Side-chain replacements in a minibinder against a Brasilonema substrate-binding protein

The target is a substrate-binding domain-containing protein from Brasilonema, possibly a single domain of the full protein. The site comprises an exposed strand, the helices beside it and nearby loops. All structures and binding effects described here are computational predictions, not measurements.

Target sequence: MSSRHLKPDEQQDLLGNKLQQNPVADDIIAIVVNRNLGISNLTVEQLKGIYTGTFLNWKDVGGSDVPITPYSRPLEASGTTEFFKENVLQGQNFGKNVQFQPTTSRIQKIIGESNLGGIYYLTSSEISKSLVKSLRINGTDHKEIEKYPIIRRLFVITKQDSRQDEQIGNSYVKLLKTEEGQKLIKEALHEAQ

Starting binder, 63 residues: MSLEELLEKIRESFRTGKSFMPIEPSSEEKLKEAIEKILRGEPVGPEIFEKVFEKLAERLLNR

In silico complex, binder last:
Amino acid sequence: MSSRHLKPDEQQDLLGNKLQQNPVADDIIAIVVNRNLGISNLTVEQLKGIYTGTFLNWKDVGGSDVPITPYSRPLEASGTTEFFKENVLQGQNFGKNVQFQPTTSRIQKIIGESNLGGIYYLTSSEISKSLVKSLRINGTDHKEIEKYPIIRRLFVITKQDSRQDEQIGNSYVKLLKTEEGQKLIKEALHEAQ
Amino acid sequence: MSLEELLEKIRESFRTGKSFMPIEPSSEEKLKEAIEKILRGEPVGPEIFEKVFEKLAERLLNR
Repeated sequence: MSSRHLKPDEQQDLLGNKLQQNPVADDIIAIVVNRNLGISNLTVEQLKGIYTGTFLNWKDVGGSDVPITPYSRPLEASGTTEFFKENVLQGQNFGKNVQFQPTTSRIQKIIGESNLGGIYYLTSSEISKSLVKSLRINGTDHKEIEKYPIIRRLFVITKQDSRQDEQIGNSYVKLLKTEEGQKLIKEALHEAQ
Repeated sequence: MSLEELLEKIRESFRTGKSFMPIEPSSEEKLKEAIEKILRGEPVGPEIFEKVFEKLAERLLNR
């Protein structure tokens, strides 16, 4: 994914001020399926192939002979959908077999109650564990955030000049890291912009 | 400085990029574009950051 540390040549501005990269939010994107589906892991490339229509049956990715139904919310309805298309699909279009539904809650109910072959991507805090199970991606569980590949990361770059600019930047970072700031960031990430 | 002064300085930084630059790097190309703007002292930042700031500032001044 595109979230990385600043390179050495990116760590100073034109005036010589040291730049600091401050992580201010993570949004972990889990991949969920029906609890009875006999698969536990996908690679990021397999996940891309599922959502672009390259793989139409779970047997194509090492699972059972079950048709795949990829679910999504509409592209305009959520920032999570935009992130997934840009970063997992690398800007490619959703396949024709993708089923669009209005809410994450509706999708999980369909997968858990009606569609053995369903798959969805969602913010990990929204998983309904009674309905669905999460997959490992590239062998990594979504709780292993240092290694998990599908994470939205937000940063604030601050100047470290020991002057007013440093104080102003650090204060903004502190505001974002408060309980209220984190709540507002989370709400904004899930809303269509 | 006062809370109101601090909040105004933060607000100014969204226009100028002077004190901080918020980023959401969605691709290597967009990350490089954002870094180049930061290095040139040009404003950059997703609207989400300014919207969150204005809501926080409103709540801080109204409590």

Initially, the binder's strand pairs with target Phe155 and Ile157, while its first and third helices rest on the target surface running from Ile168 to Leu189. Each design is compared with the reference, the best design up to that point, whose sequence it modifies. Replacements are always in the binder, and residues in three-letter form belong to the target unless marked as the binder's.

The first design changes phenylalanine 14 to leucine and lysine 51 to isoleucine. Predicted affinity falls sharply, and no reliable binding mode emerges. The phenylalanine lay against Tyr172, whereas the lysine had no lasting target contact. Losing an aromatic partner for Tyr172 is a plausible cause, although the replacements are not tested separately.

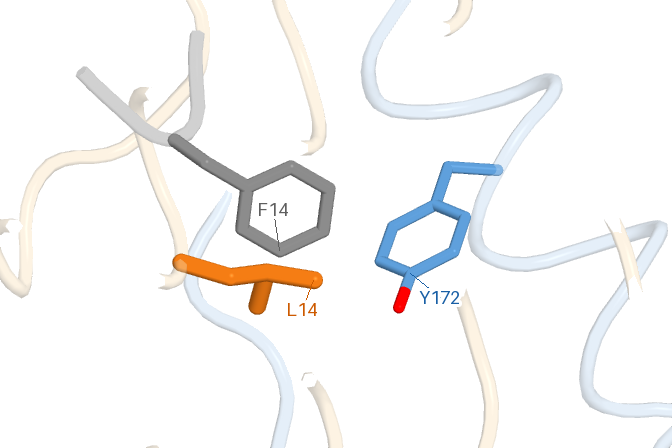
Phenylalanine 14 to leucine beside target Tyr172, with the old side chain in gray, the new one in orange and target residues in blue. These views use one predicted model apiece and draw its polar contacts as dashes; the text goes by what most predictions agree on, which may be fewer bonds.

With isoleucine 10 to valine and phenylalanine 49 to leucine, the predicted effect is strongly negative. The binder cannot be placed with confidence. Both original residues touched Tyr172, and the phenylalanine also reached Val24, Leu154, Val156 and Leu176, so shrinking both may leave this hydrophobic surface poorly covered.

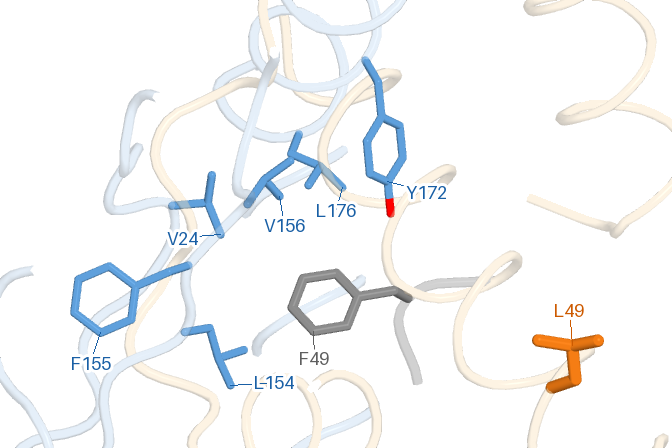
Phenylalanine 49 to leucine, laid onto the earlier design's pose, near target Leu154, Val156, Tyr172 and Leu176.

Changing isoleucine 35 to arginine and phenylalanine 49 to isoleucine makes the modelled interface deteriorate greatly. The arginine hydrogen-bonds to the backbone of Glu10 and Gln12 but gives up packing on Leu6. Isoleucine 49 keeps Leu154 and Tyr172 while losing Val24, Val156 and Leu176. The new polar contacts seem not to offset the lost packing.

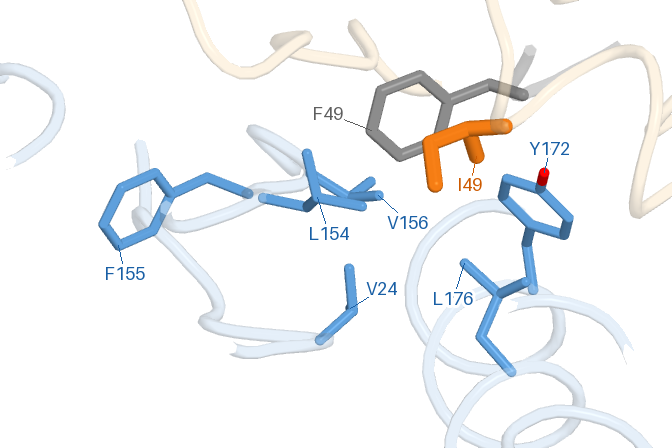
Phenylalanine 49 to isoleucine among target Val24, Leu154, Val156, Tyr172 and Leu176.

The next design combines methionine 21 to threonine, glutamate 24 to lysine, arginine 59 to phenylalanine and leucine 60 to tyrosine. Predicted affinity decreases. Lysine 24 finds Asp27, but puts a positive charge beside Arg152, the glutamate's former salt-bridge partner. Position 59 loses its salt bridge to Glu180. These electrostatic costs may outweigh the tyrosine's new contacts with Leu175 and Thr178; the threonine preserves backbone pairing with Ile157.

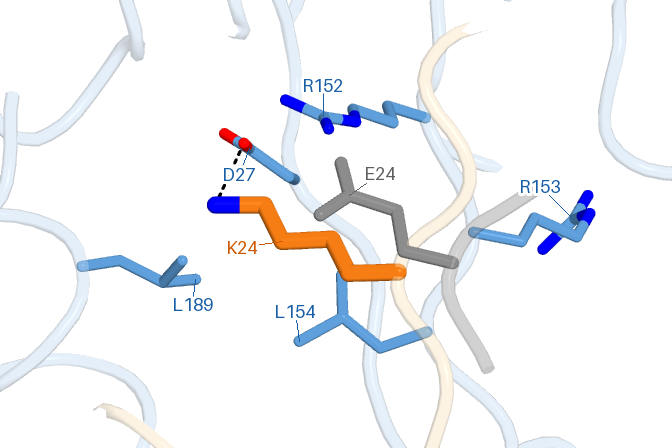
Glutamate 24 to lysine near target Asp27, Arg152 and Leu154.

Serine 19 to histidine, valine 52 to tryptophan and phenylalanine 53 to leucine together cause a large fall in predicted affinity. No dependable pose remains. The serine hydrogen-bonded to Asp165, the valine fitted against Leu184 and Ile185, and the phenylalanine met Tyr172. Crowding by the bulky tryptophan is one possible explanation among several.

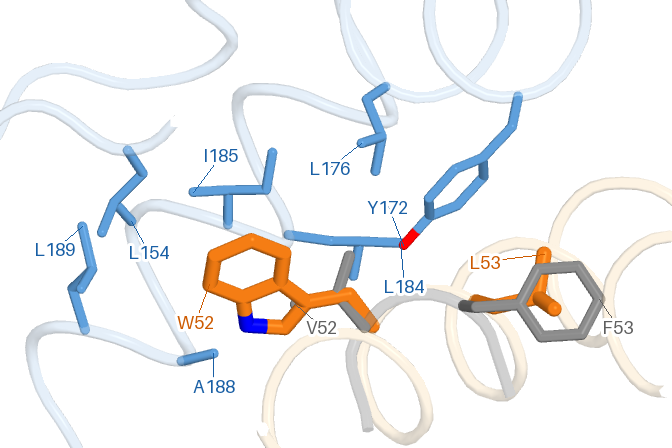
Valine 52 to tryptophan and phenylalanine 53 to leucine near target Tyr172, Leu184 and Ile185.

For proline 25 to valine, glutamate 28 to aspartate, leucine 39 to lysine and glycine 45 to asparagine, the predicted effect is positive. Unlike proline, valine has a backbone amide hydrogen, and it forms a main-chain hydrogen bond with Arg153 while still touching Phe155. This extended strand pairing is an attractive explanation, though it is not isolated. Aspartate 28 retains the salt bridge to Arg4, lysine 39 bonds to the Asp9 backbone, and position 45 stays clear of the target. Binder Ser19 also gains a backbone bond with Lys159. This design becomes the reference.

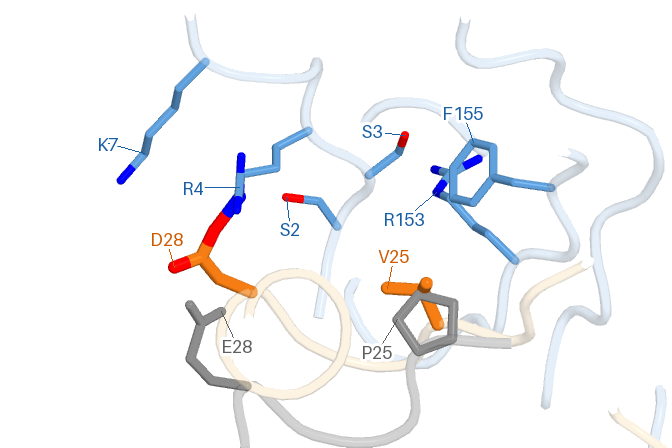
Proline 25 to valine and glutamate 28 to aspartate near target Arg4, Arg153 and Phe155.

Predicted affinity falls when methionine 1 to glycine, leucine 6 to phenylalanine, phenylalanine 20 to methionine and isoleucine 35 to valine are combined. Positions 1, 6 and 35 lose contact with Gln164, Ile168 and Leu6, respectively. Methionine 20 reaches the same residues as the ring did, including Val156, Gly169 and Tyr172, though a flexible chain may fill that space less well.

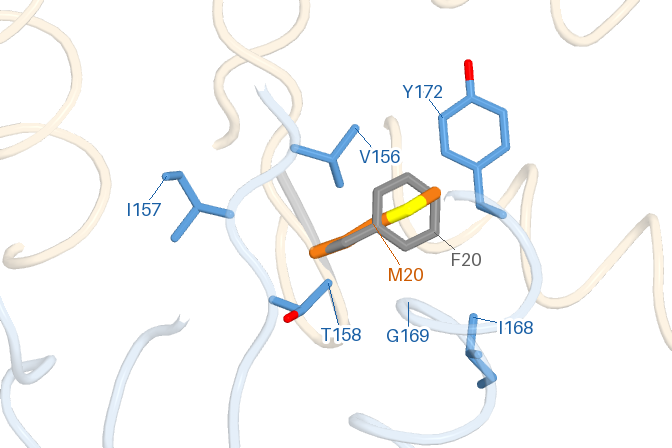
Phenylalanine 20 to methionine among target Val156, Thr158, Gly169 and Tyr172.

Another design carries serine 19 to asparagine, arginine 40 to asparagine and phenylalanine 49 to tyrosine. The modelled interface deteriorates. The tyrosine adds packing and a hydrogen bond to the Phe155 backbone, but position 19 loses its hydrogen bonds to Asp165 and Lys159, which may matter more. Arginine 40 only grazed Leu14, and its replacement makes no stable contact.

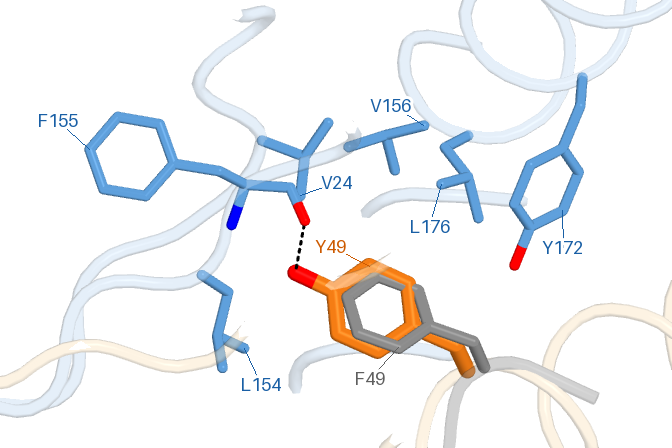
Phenylalanine 49 to tyrosine near target Leu154, Phe155, Val156 and Tyr172.

Pairing leucine 6 to phenylalanine with lysine 30 to glutamate has a large negative predicted effect. The binder has no trustworthy placement. The leucine rested on Ile168 and Ser171, while the lysine made no persistent target contact. An awkward fit of the ring against the target helix would agree with the earlier design containing it.

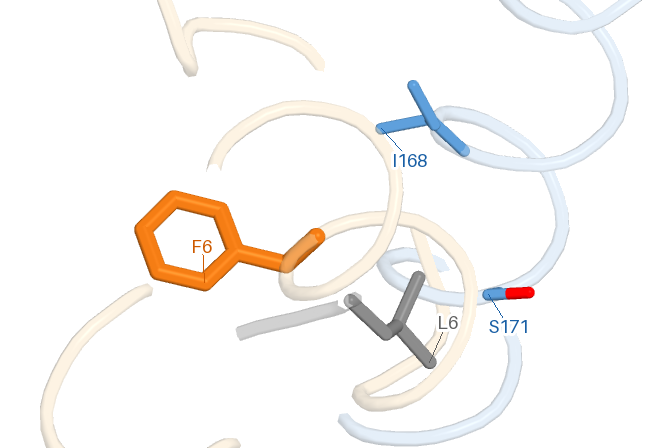
Leucine 6 to phenylalanine, laid onto the earlier design's pose, beside target Ile168 and Ser171.

After isoleucine 23 to threonine and arginine 40 to lysine, predicted affinity decreases. Threonine maintains backbone pairing and packing with Phe155 but no longer meets Ile157. Position 40 remains marginal, so the likelier cause is a polar hydroxyl on the hydrophobic face of the strand.

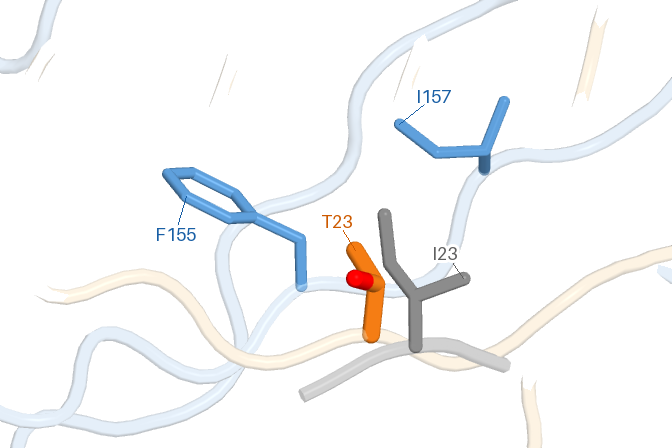
Isoleucine 23 to threonine beside target Phe155 and Ile157.

Phenylalanine 49 to glutamine and leucine 60 to isoleucine leave predicted affinity essentially unchanged, and the reference is kept. Glutamine trades packing on Val24, Leu154 and Leu176 for hydrogen bonds to Tyr172 and the Phe155 backbone, while position 60 still just brushes Leu175. An aromatic ring at position 49 therefore appears dispensable if the side chain finds polar partners.

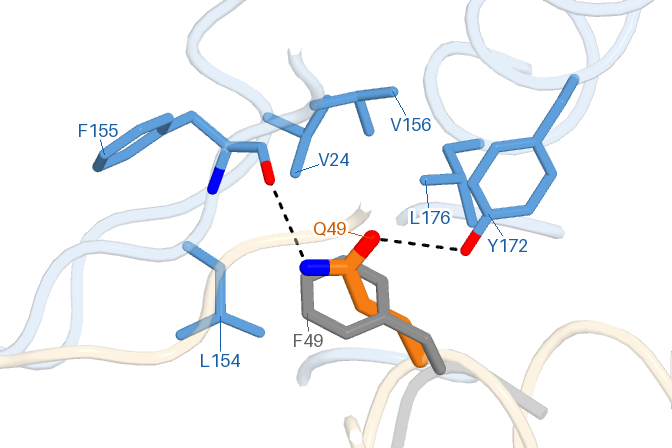
Phenylalanine 49 to glutamine near target Leu154, Phe155, Tyr172 and Leu176.

With methionine 1 to glutamine and aspartate 28 to proline, the predicted effect is neutral, and neither is adopted. Position 1 leaves Gln164, and the proline touches target Met1 in place of the salt bridge to Arg4. These peripheral contacts seem to contribute little.

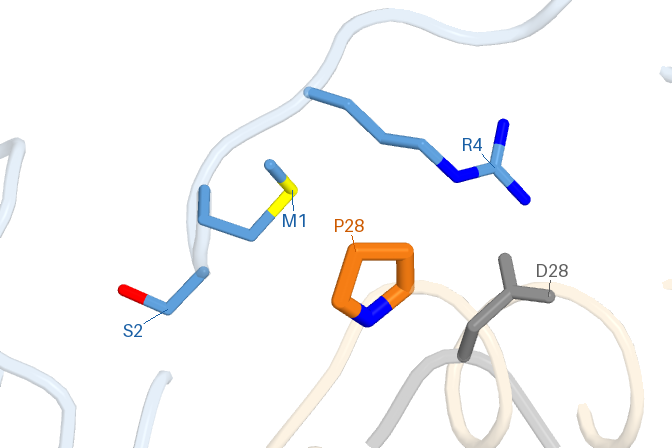
Aspartate 28 to proline near target Met1, Ser2 and Arg4.

The following design introduces methionine 21 to aspartate and glutamate 24 to methionine. Predicted affinity rises, making it the new reference. Position 21 keeps its backbone bond with Ile157. Methionine 24 gives up the salt bridge to Arg152 and lies along that residue and Leu154, suggesting that a long, uncharged side chain suits this spot. Binder Leu31 also moves from Arg4 onto Phe155. Neither replacement can be credited alone.

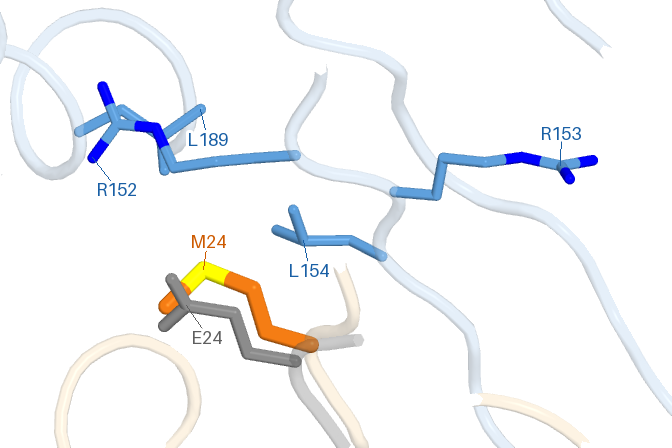
Glutamate 24 to methionine near target Arg152 and Leu154.

On changing isoleucine 23 to valine, lysine 30 to glutamate and glutamate 47 to proline, the modelled interface improves. Valine matches threonine in size but is nonpolar, and it retains both Phe155 and Ile157. Positions 30 and 47 make no steady target contact, so the replaced residues' own contacts do not explain the gain, although binder Asp21 now forms a salt bridge with Lys159. All three are carried forward. Tolerance of glutamate 30 here also points to phenylalanine 6 as the problem in their earlier pairing.

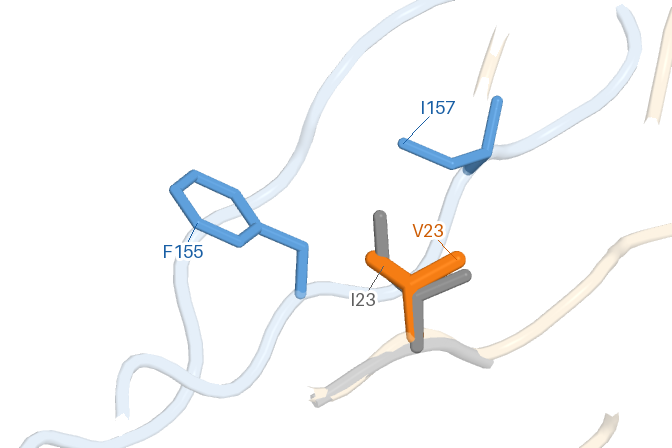
Isoleucine 23 to valine beside target Phe155 and Ile157.

Glycine 17 to glutamine, phenylalanine 20 to isoleucine, serine 26 to valine and leucine 56 to methionine come next, and predicted affinity falls steeply. Positions 17 and 26 lose hydrogen bonds with Lys159 and Ile151, though the valine meets Phe83. Isoleucine 20 no longer reaches Thr158 or Gly169, and methionine 56 leaves Glu180 and Gly181. Salt bridges to Asp165 and Lys159 also vanish, suggesting that the loop before the binder's strand is unsettled.

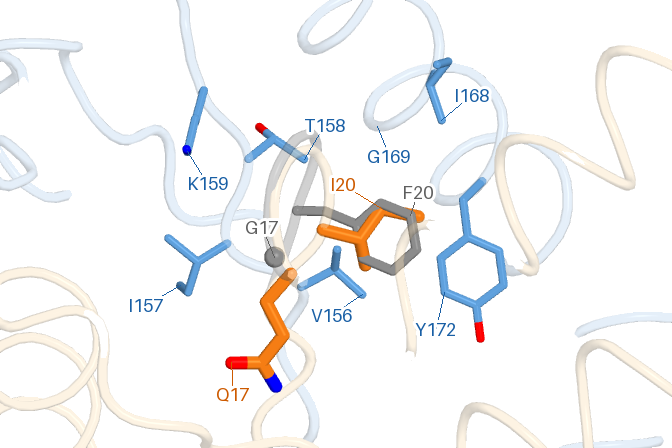
Phenylalanine 20 to isoleucine and glycine 17 to glutamine near target Val156, Lys159, Gly169 and Tyr172.

A design with lysine 18 to phenylalanine, phenylalanine 20 to alanine, methionine 24 to asparagine and leucine 56 to phenylalanine shows a large decrease in predicted affinity. The salt bridge from position 18 to Asp165 disappears, and asparagine 24 loses Arg152. Alanine 20 scarcely reaches its neighbors, probably leaving a cavity between the target's strand and helix. Phenylalanine 56 exchanges Glu180 for Leu176.

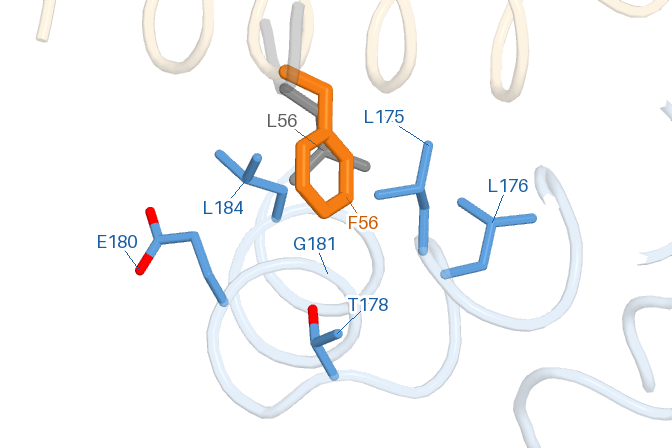
Leucine 56 to phenylalanine among target Leu175, Leu176, Gly181 and Leu184.

Aspartate 28 to glutamate with isoleucine 48 to phenylalanine makes no appreciable difference to predicted affinity, so the reference stands. Either acid pairs with Arg153. The ring adds Leu154 and Ile185 to existing contacts with Ala188 and Leu189, a gain perhaps offset by polar contacts lost at Lys159.

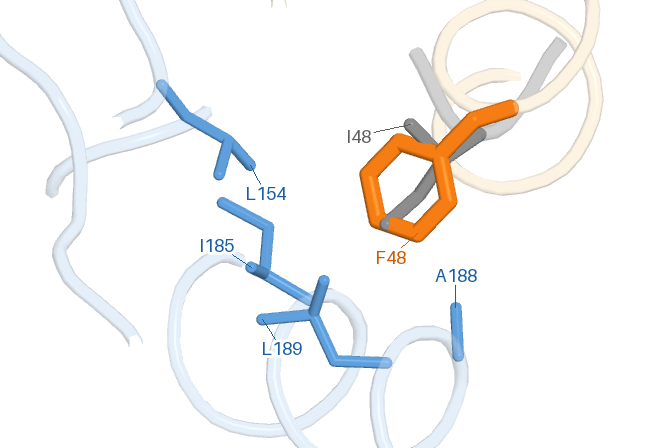
Isoleucine 48 to phenylalanine near target Leu154, Ile185, Ala188 and Leu189.

With lysine 9 to phenylalanine, serine 19 to threonine, lysine 51 to methionine and phenylalanine 53 to glutamine, the modelled interface deteriorates severely. Position 9 still touches Ile168, but threonine 19 lacks the serine's hydrogen bonds to Asp165 and Lys159. Methionine 51 packs against Ala188 and Glu191 without the lysine's salt bridge to the latter, and glutamine 53 loses Tyr172. Any of these losses could contribute.

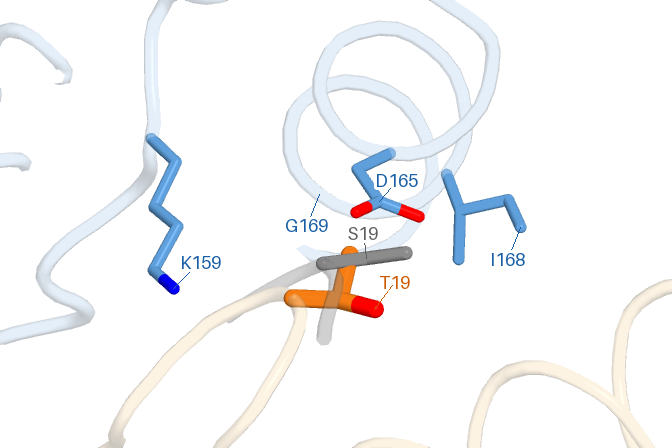
Serine 19 to threonine near target Lys159, Asp165 and Ile168.

The best design overall is the one that introduced valine 23, glutamate 30 and proline 47. It inherits aspartate 21, methionine 24, valine 25, aspartate 28, lysine 39 and asparagine 45. Its interface is modelled with confidence, and its predicted affinity is far above that of the starting binder.

Final binder: MSLEELLEKIRESFRTGKSFDPVMVSSDEELKEAIEKIKRGEPVNPPIFEKVFEKLAERLLNR

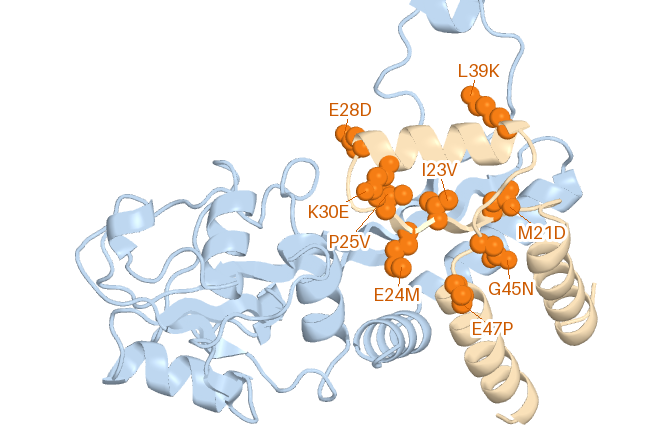
The whole final complex, with the target in pale blue, the binder in pale orange and side chains that differ from the start as orange spheres.

The predictions favor a binder whose backbone at positions 19, 21, 23 and 25 pairs with target Lys159, Ile157, Phe155 and Arg153. Along this stretch they prefer aspartate at 21, small nonpolar side chains at 23 and 25, and methionine at 24. In the preceding loop, glycine 17, lysine 18 and serine 19 supply polar contacts to Lys159 and Asp165. The favored hydrophobic set places binder Ile10, Phe14, Phe20 and Phe53 around target Tyr172, and binder Val52 and Leu56 against target Leu184, flanked by basic residues facing Glu180 and Glu191. Binder positions 1, 28 and 48 appear permissive, and 49 accepts phenylalanine or glutamine. Because replacements always came in groups, the cautions are inferences: the predictions disfavor removing phenylalanine from 14, 20 or 53, enlarging 6, 19 or 52, a polar side chain at 23, a positive charge at 24, and leucine or isoleucine at 49.